Side-chain replacements in a nanobody against an anti-sigma factor antagonist

The target is an anti-sigma factor antagonist from Planctomycetota, possibly a single domain of it.

Target sequence: MTERQHIVVTIIGELANVRFVDKRITDSANIEDLGEELFSLVTQDRMKHILLNFLGVEFMSSAALNKLITLDKKVKEVGGILRLCCLKDEIMEVFVLTRLNRVFDIRKTEAEALRAFGAES

Starting nanobody, numbered sequentially along the chain: QVQLVQSGGGLVQAGGSLRLSCAASVRTFDNYLMGWYRQAPGKQRELVADINPFGFTFYADSGKGRFTISRDNAKNTVYLQMNRLKPEDTAVYYCHAINIFNAKNEAWGQGTQVTVSS

Structure prediction before any mutation:
Amino acid sequence: MTERQHIVVTIIGELANVRFVDKRITDSANIEDLGEELFSLVTQDRMKHILLNFLGVEFMSSAALNKLITLDKKVKEVGGILRLCCLKDEIMEVFVLTRLNRVFDIRKTEAEALRAFGAES
Amino acid sequence: QVQLVQSGGGLVQAGGSLRLSCAASVRTFDNYLMGWYRQAPGKQRELVADINPFGFTFYADSGKGRFTISRDNAKNTVYLQMNRLKPEDTAVYYCHAINIFNAKNEAWGQGTQVTVSS
Repeated sequence: MTERQHIVVTIIGELANVRFVDKRITDSANIEDLGEELFSLVTQDRMKHILLNFLGVEFMSSAALNKLITLDKKVKEVGGILRLCCLKDEIMEVFVLTRLNRVFDIRKTEAEALRAFGAES
Repeated sequence: QVQLVQSGGGLVQAGGSLRLSCAASVRTFDNYLMGWYRQAPGKQRELVADINPFGFTFYADSGKGRFTISRDNAKNTVYLQMNRLKPEDTAVYYCHAINIFNAKNEAWGQGTQVTVSS
């Protein structure tokens, strides 16, 4: 198992349930490492169902948001599903303003997101 | 603190085309939602189109299918290509910038007149 520095991954059946280590995701070098760790869920671990849980995340830079957009593309390319949950209001405001809330499937709570994945089966 | 300098515009006959440009004086252009608004005499300023830092676009119904917004992040510039212009498109067009992480950091360009004659 490759050790990841910027995310913590819990496998629940076919779902990768992902938490972020950092509260503020802004450092350019760390963002490249974060991107590689996220993409490896698809390219190495062959996960098709991914939940990103934003509990504890207070800020993300534009570069970090770009990595999420790229992850979404990679998940869709393999016929998978990416969902986000637990976005702090301030982060959700960024998503609404940029209309990223129309790109991503965002659920308010982890329980709601997990139920959505259960309904896919 | 953000300064927007517009160019383009002018008089054109119906069916014609114009390209508007807006250059932004910022170091972090990729933090800005860029857009074009317009205001006809006696009317409120209305959104025409915007484009976020990631390239996702939105178009108001009035110009949908005829107008194309684009951005060049290397030049800190946003463009509005307006095709098949109608007299109803006559207005002052304003470039708009807003920081997606701090909405108080907002700026408007000086405005440029677009006049479409029949």

All structures and changes in binding described here are computed predictions, and none has been measured.

When I100G is introduced into the starting nanobody, predicted binding is greatly weakened. In the binder's CDR3 loop, I100 rests against V94, L97 and T98 on a target helix. Glycine has no side chain to cover this largely nonpolar patch and may also loosen the loop. The mutant cannot be placed reliably on the target.

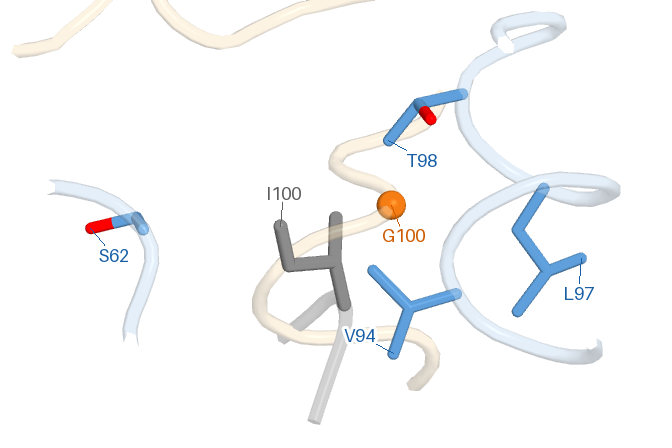
I100G beside target S62, V94, L97 and T98, with the old side chain in gray, the new residue in orange and the target's residues in blue. In every panel, a dashed line is a polar contact in that particular model; the description keeps to bonds found in a majority of the models.

L33F makes predicted binding much weaker. The CDR1 leucine lies against target L97, whereas the mutant has no dependable bound arrangement. Both side chains are hydrophobic, so the larger, more rigid ring is probably a poor fit for the space.

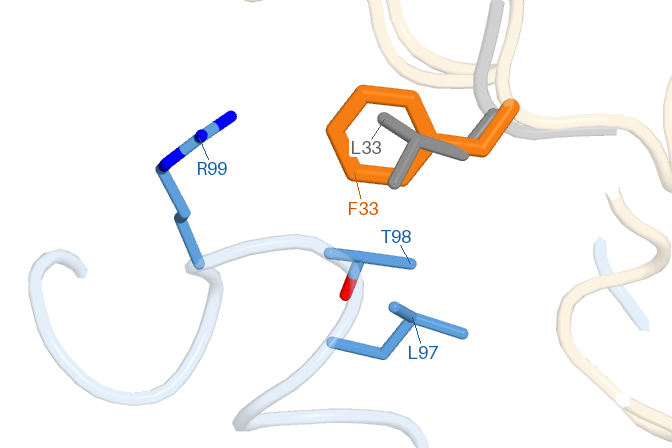
L33F with target L97, T98 and R99.

The F54W form of the binder is predicted to grip the target more tightly. F54, in CDR2, sits among target S62, L65, N66, I69, T98 and L100. Tryptophan keeps these neighbors and adds hydrogen bonds to S62, including its backbone. The gain plausibly comes from a broader ring that also carries an NH donor, suiting a hydrophobic site with a polar edge. F54W joins the parent sequence, the best design so far, from which each new mutant is made.

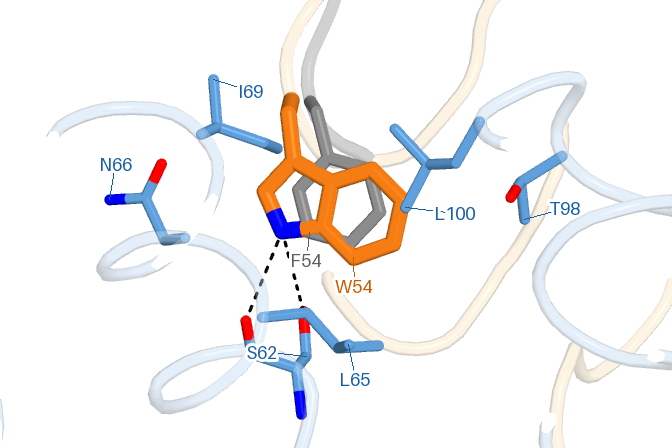
F54W among target S62, L65, N66, I69, T98 and L100.

F56M, also within CDR2, favors modelled binding. In the parent sequence, F56 touches target I69 and V103. Methionine holds both and also reaches target L100, a contact F56 makes in the starting design but lacks once W54 is present. A flexible chain may settle beside the tryptophan more easily than a second ring does. The replacement is carried forward.

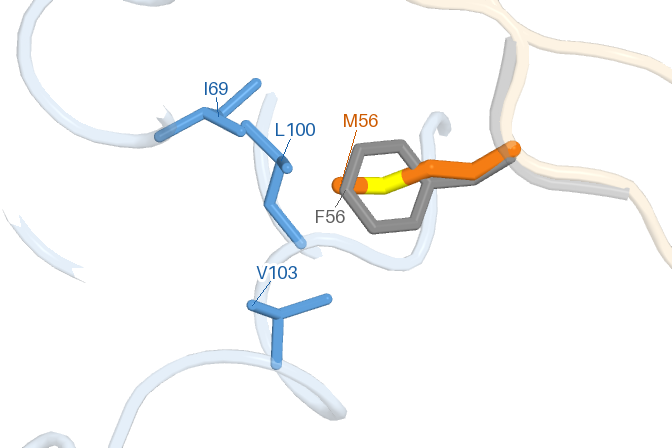
F56M with target I69, L100 and V103.

For the D30E mutant, computed binding is about level with that of the parent sequence. This CDR1 position hydrogen-bonds to target S62 through its backbone in both forms, which may be why a longer acidic side chain matters little. D30 stays.

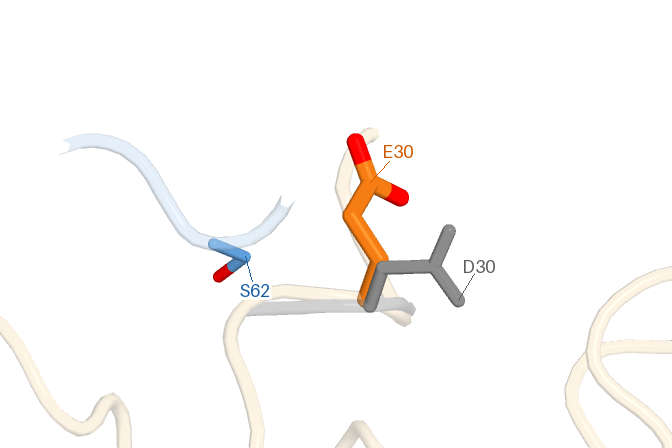
D30E beside target S62.

When I100Y is introduced into the parent sequence, predicted binding falls sharply. The nanobody docks differently: position 100 leaves target V94, L97 and T98, and the tyrosine instead meets target I12 and L114 and hydrogen-bonds to E110. The shift suggests that the original patch cannot accommodate a long ring with a polar tip.

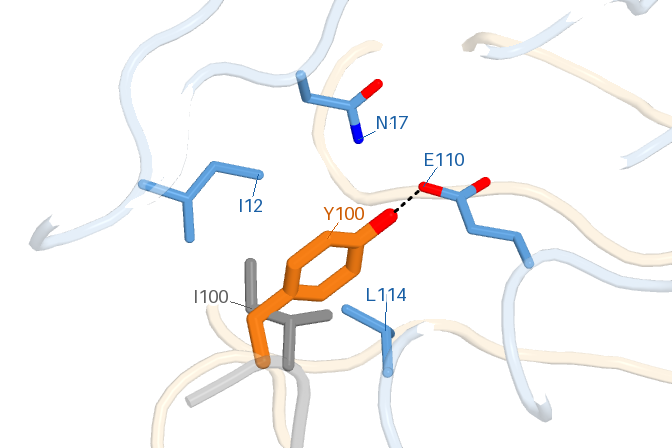
I100Y with target I12, N17, E110 and L114, the old binder laid onto the new pose.

P53D makes modelled binding far weaker. The CDR2 proline only grazes target S62 and T98, yet no convincing complex emerges for the mutant. Proline may shape the loop so that the binder's N52 can hydrogen-bond to the backbone of target T98 and W54 can occupy its site. Aspartate would relax that restraint and bring a charge close to the interface.

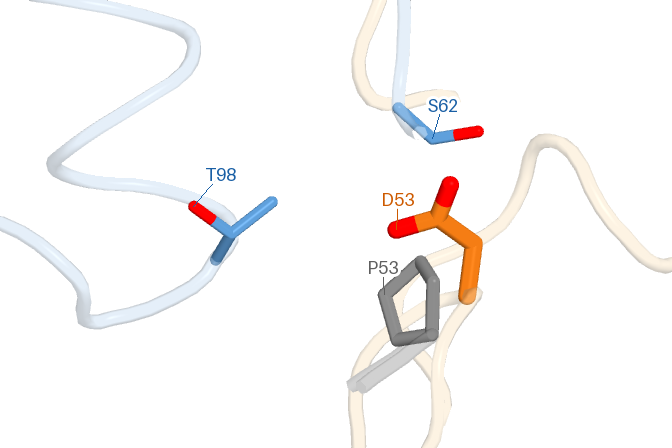
P53D with target S62 and T98.

The D30R form is expected to hold the target less tightly. Its backbone hydrogen bond to target S62 persists, but the binder's N31 gains a hydrogen bond to that serine while W54 loses one. This exchange or the reversed charge may contribute, although the contacts do not establish a cause.

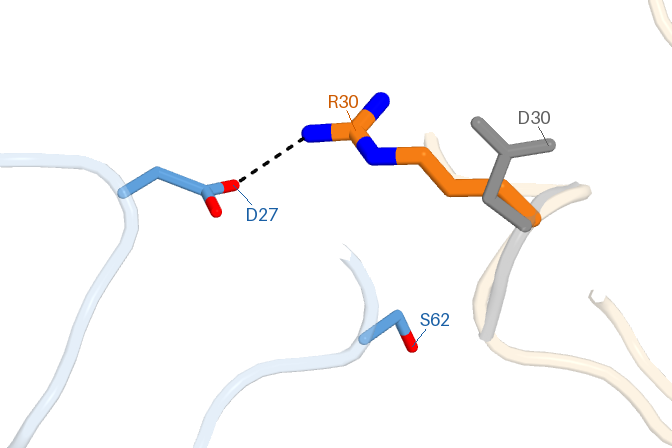
D30R with target D27 and S62.

F101W, within CDR3, disfavors predicted binding. F101 nestles against target F59, S61, S62, L65 and V94. Tryptophan trades the S62 contact for one with target M60, and the binder's W54 again loses a hydrogen bond to S62. The extra bulk that suits position 54 seems to fit less well here.

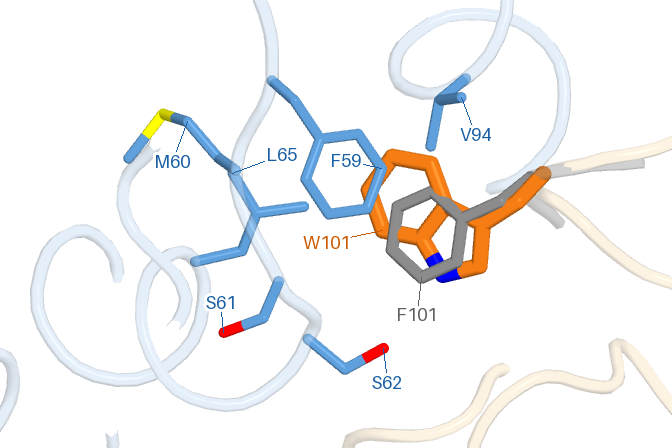
F101W among target F59, M60, S61, S62, L65 and V94.

For P53S, the computed result is a large loss of binding relative to the parent sequence. Serine still brushes target S62 but no longer T98, and the binder's F101 comes away from target L65. Since a small neutral residue is costly too, charge alone is unlikely to explain P53D. Both results point toward a need for proline's constrained backbone.

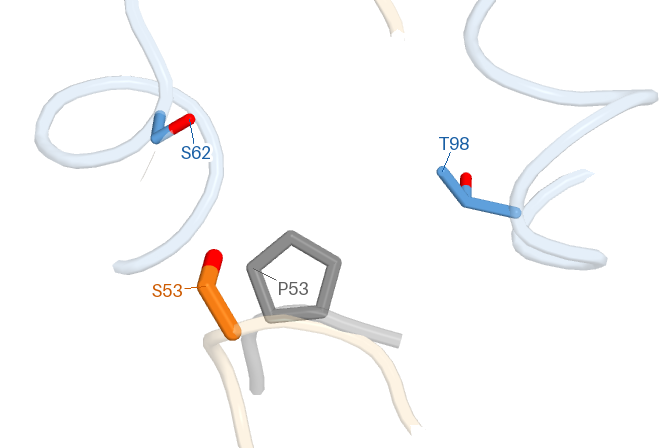
P53S with target S62 and T98.

When F101L is introduced, modelled binding is severely weakened. Leucine retains target F59 but gives up S61, S62, L65 and V94, and a new contact between the binder's I98 and target L97 does not compensate. Hydrophobic character is apparently insufficient without the reach and flat face of a ring.

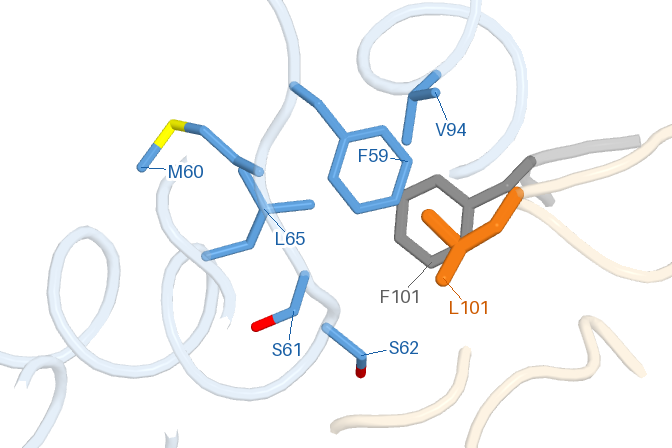
F101L among target F59, M60, S61, S62, L65 and V94.

N99L makes no appreciable difference to predicted binding. Either residue at this CDR3 position only skims target L97. Elsewhere in the binder, N31 gains a hydrogen bond to target S62 and I98 meets L97, while W54 loses a hydrogen bond to S62 and F101 parts from target L65. These shifts may offset one another, and they caution against explaining an outcome by a single lost bond. N99 is retained.

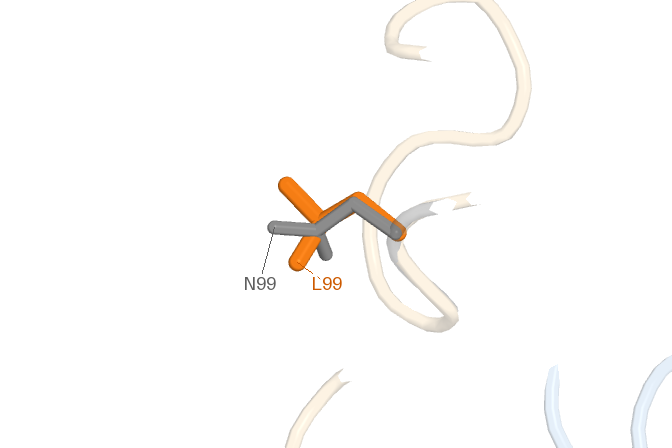
N99L, with no target residue near enough to be drawn.

The I100H form is predicted to grip the target far less tightly. The isoleucine's fit against target V94, L97 and T98 gives way to a complex with no trustworthy geometry. Together with the glycine and tyrosine mutants, this suggests that the patch prefers a compact aliphatic side chain to either a gap or a polar ring.

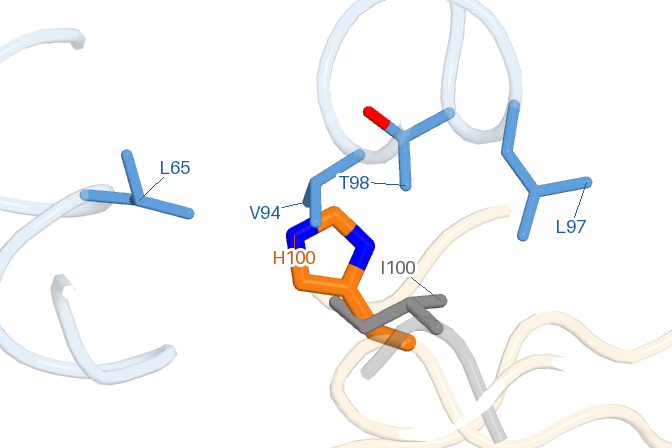
I100H laid onto the earlier design's pose, with target L65, V94, L97 and T98.

E106H, within CDR3, favors computed binding. Neither glutamate nor histidine makes a lasting contact with the target, so the contacts do not explain the gain. An indirect effect on loop shape or overall charge is possible. E106H joins F54W and F56M in the parent sequence.

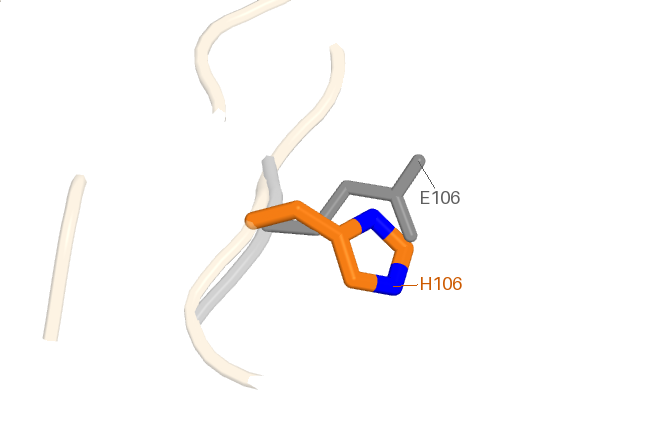
E106H, with no target residue close enough to be shown.

For F101Y, predicted binding roughly matches that of the new parent sequence. F101 here lies against target F59, M60, S61, S62, L65 and V94. Tyrosine keeps the packing with F59, S61 and V94 and hydrogen-bonds to the backbone of M60 and S62, but the L65 contact disappears, as does a hydrogen bond from the binder's W54 to S62. The polar gains appear to balance the losses, and F101 stays.

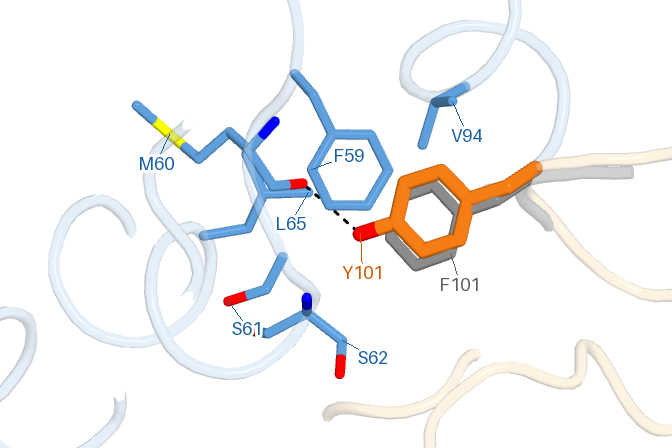
F101Y among target F59, M60, S61, S62, L65 and V94.

When F58Y is introduced, modelled binding is left essentially unchanged. Either ring at this CDR2 position leans on target R99, and the added hydroxyl seems to find no useful partner. The replacement is not kept.

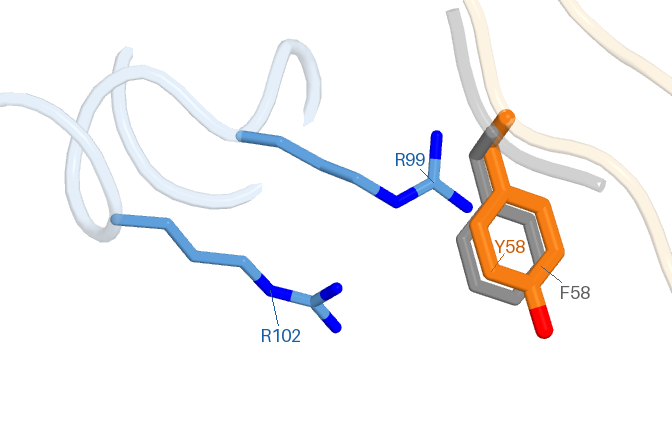
F58Y with target R99 and R102.

The best design overall is F54W/F56M/E106H. It is predicted to bind far better than the starting nanobody, and its interface is modelled with confidence.

Final sequence: QVQLVQSGGGLVQAGGSLRLSCAASVRTFDNYLMGWYRQAPGKQRELVADINPWGMTFYADSGKGRFTISRDNAKNTVYLQMNRLKPEDTAVYYCHAINIFNAKNHAWGQGTQVTVSS

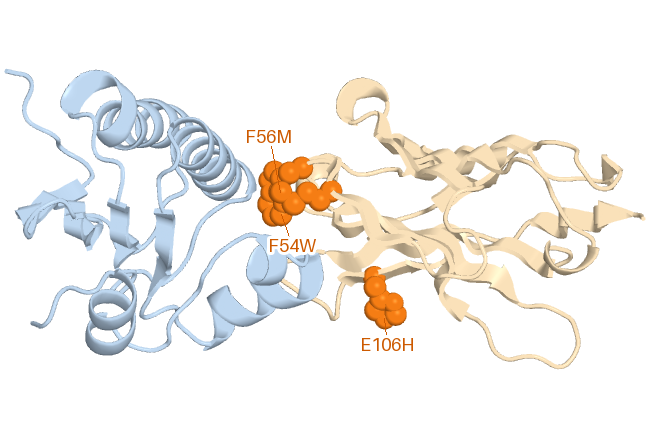
The whole final complex, with the target in pale blue, the binder in pale orange and the side chains of F54W/F56M/E106H as orange spheres.

The predictions favor a binder that covers the target's hydrophobic helical surface with closely fitted side chains from CDR2 and CDR3. In CDR2, they prefer tryptophan at position 54, packing among target L65, I69 and L100 while hydrogen-bonding to S62, and flexible methionine at 56 against I69, L100 and V103. In CDR3, they prefer isoleucine at 100 over target V94, L97 and T98, and phenylalanine or tyrosine at 101 beside target F59 and S61.

Around this core, the binder's L33 meets target L97, and either phenylalanine or tyrosine at 58 lies against target R99. The binder's D50 forms a salt bridge with R99 and its N52 hydrogen-bonds to the backbone of T98, though neither is tested by replacement. Histidine is favored over glutamate at binder position 106 despite having no steady contact. The predictions tolerate D30E and N99L, but argue against arginine at 30, phenylalanine at 33, loss of the proline at 53, glycine or a polar ring at 100, and leucine or tryptophan at 101.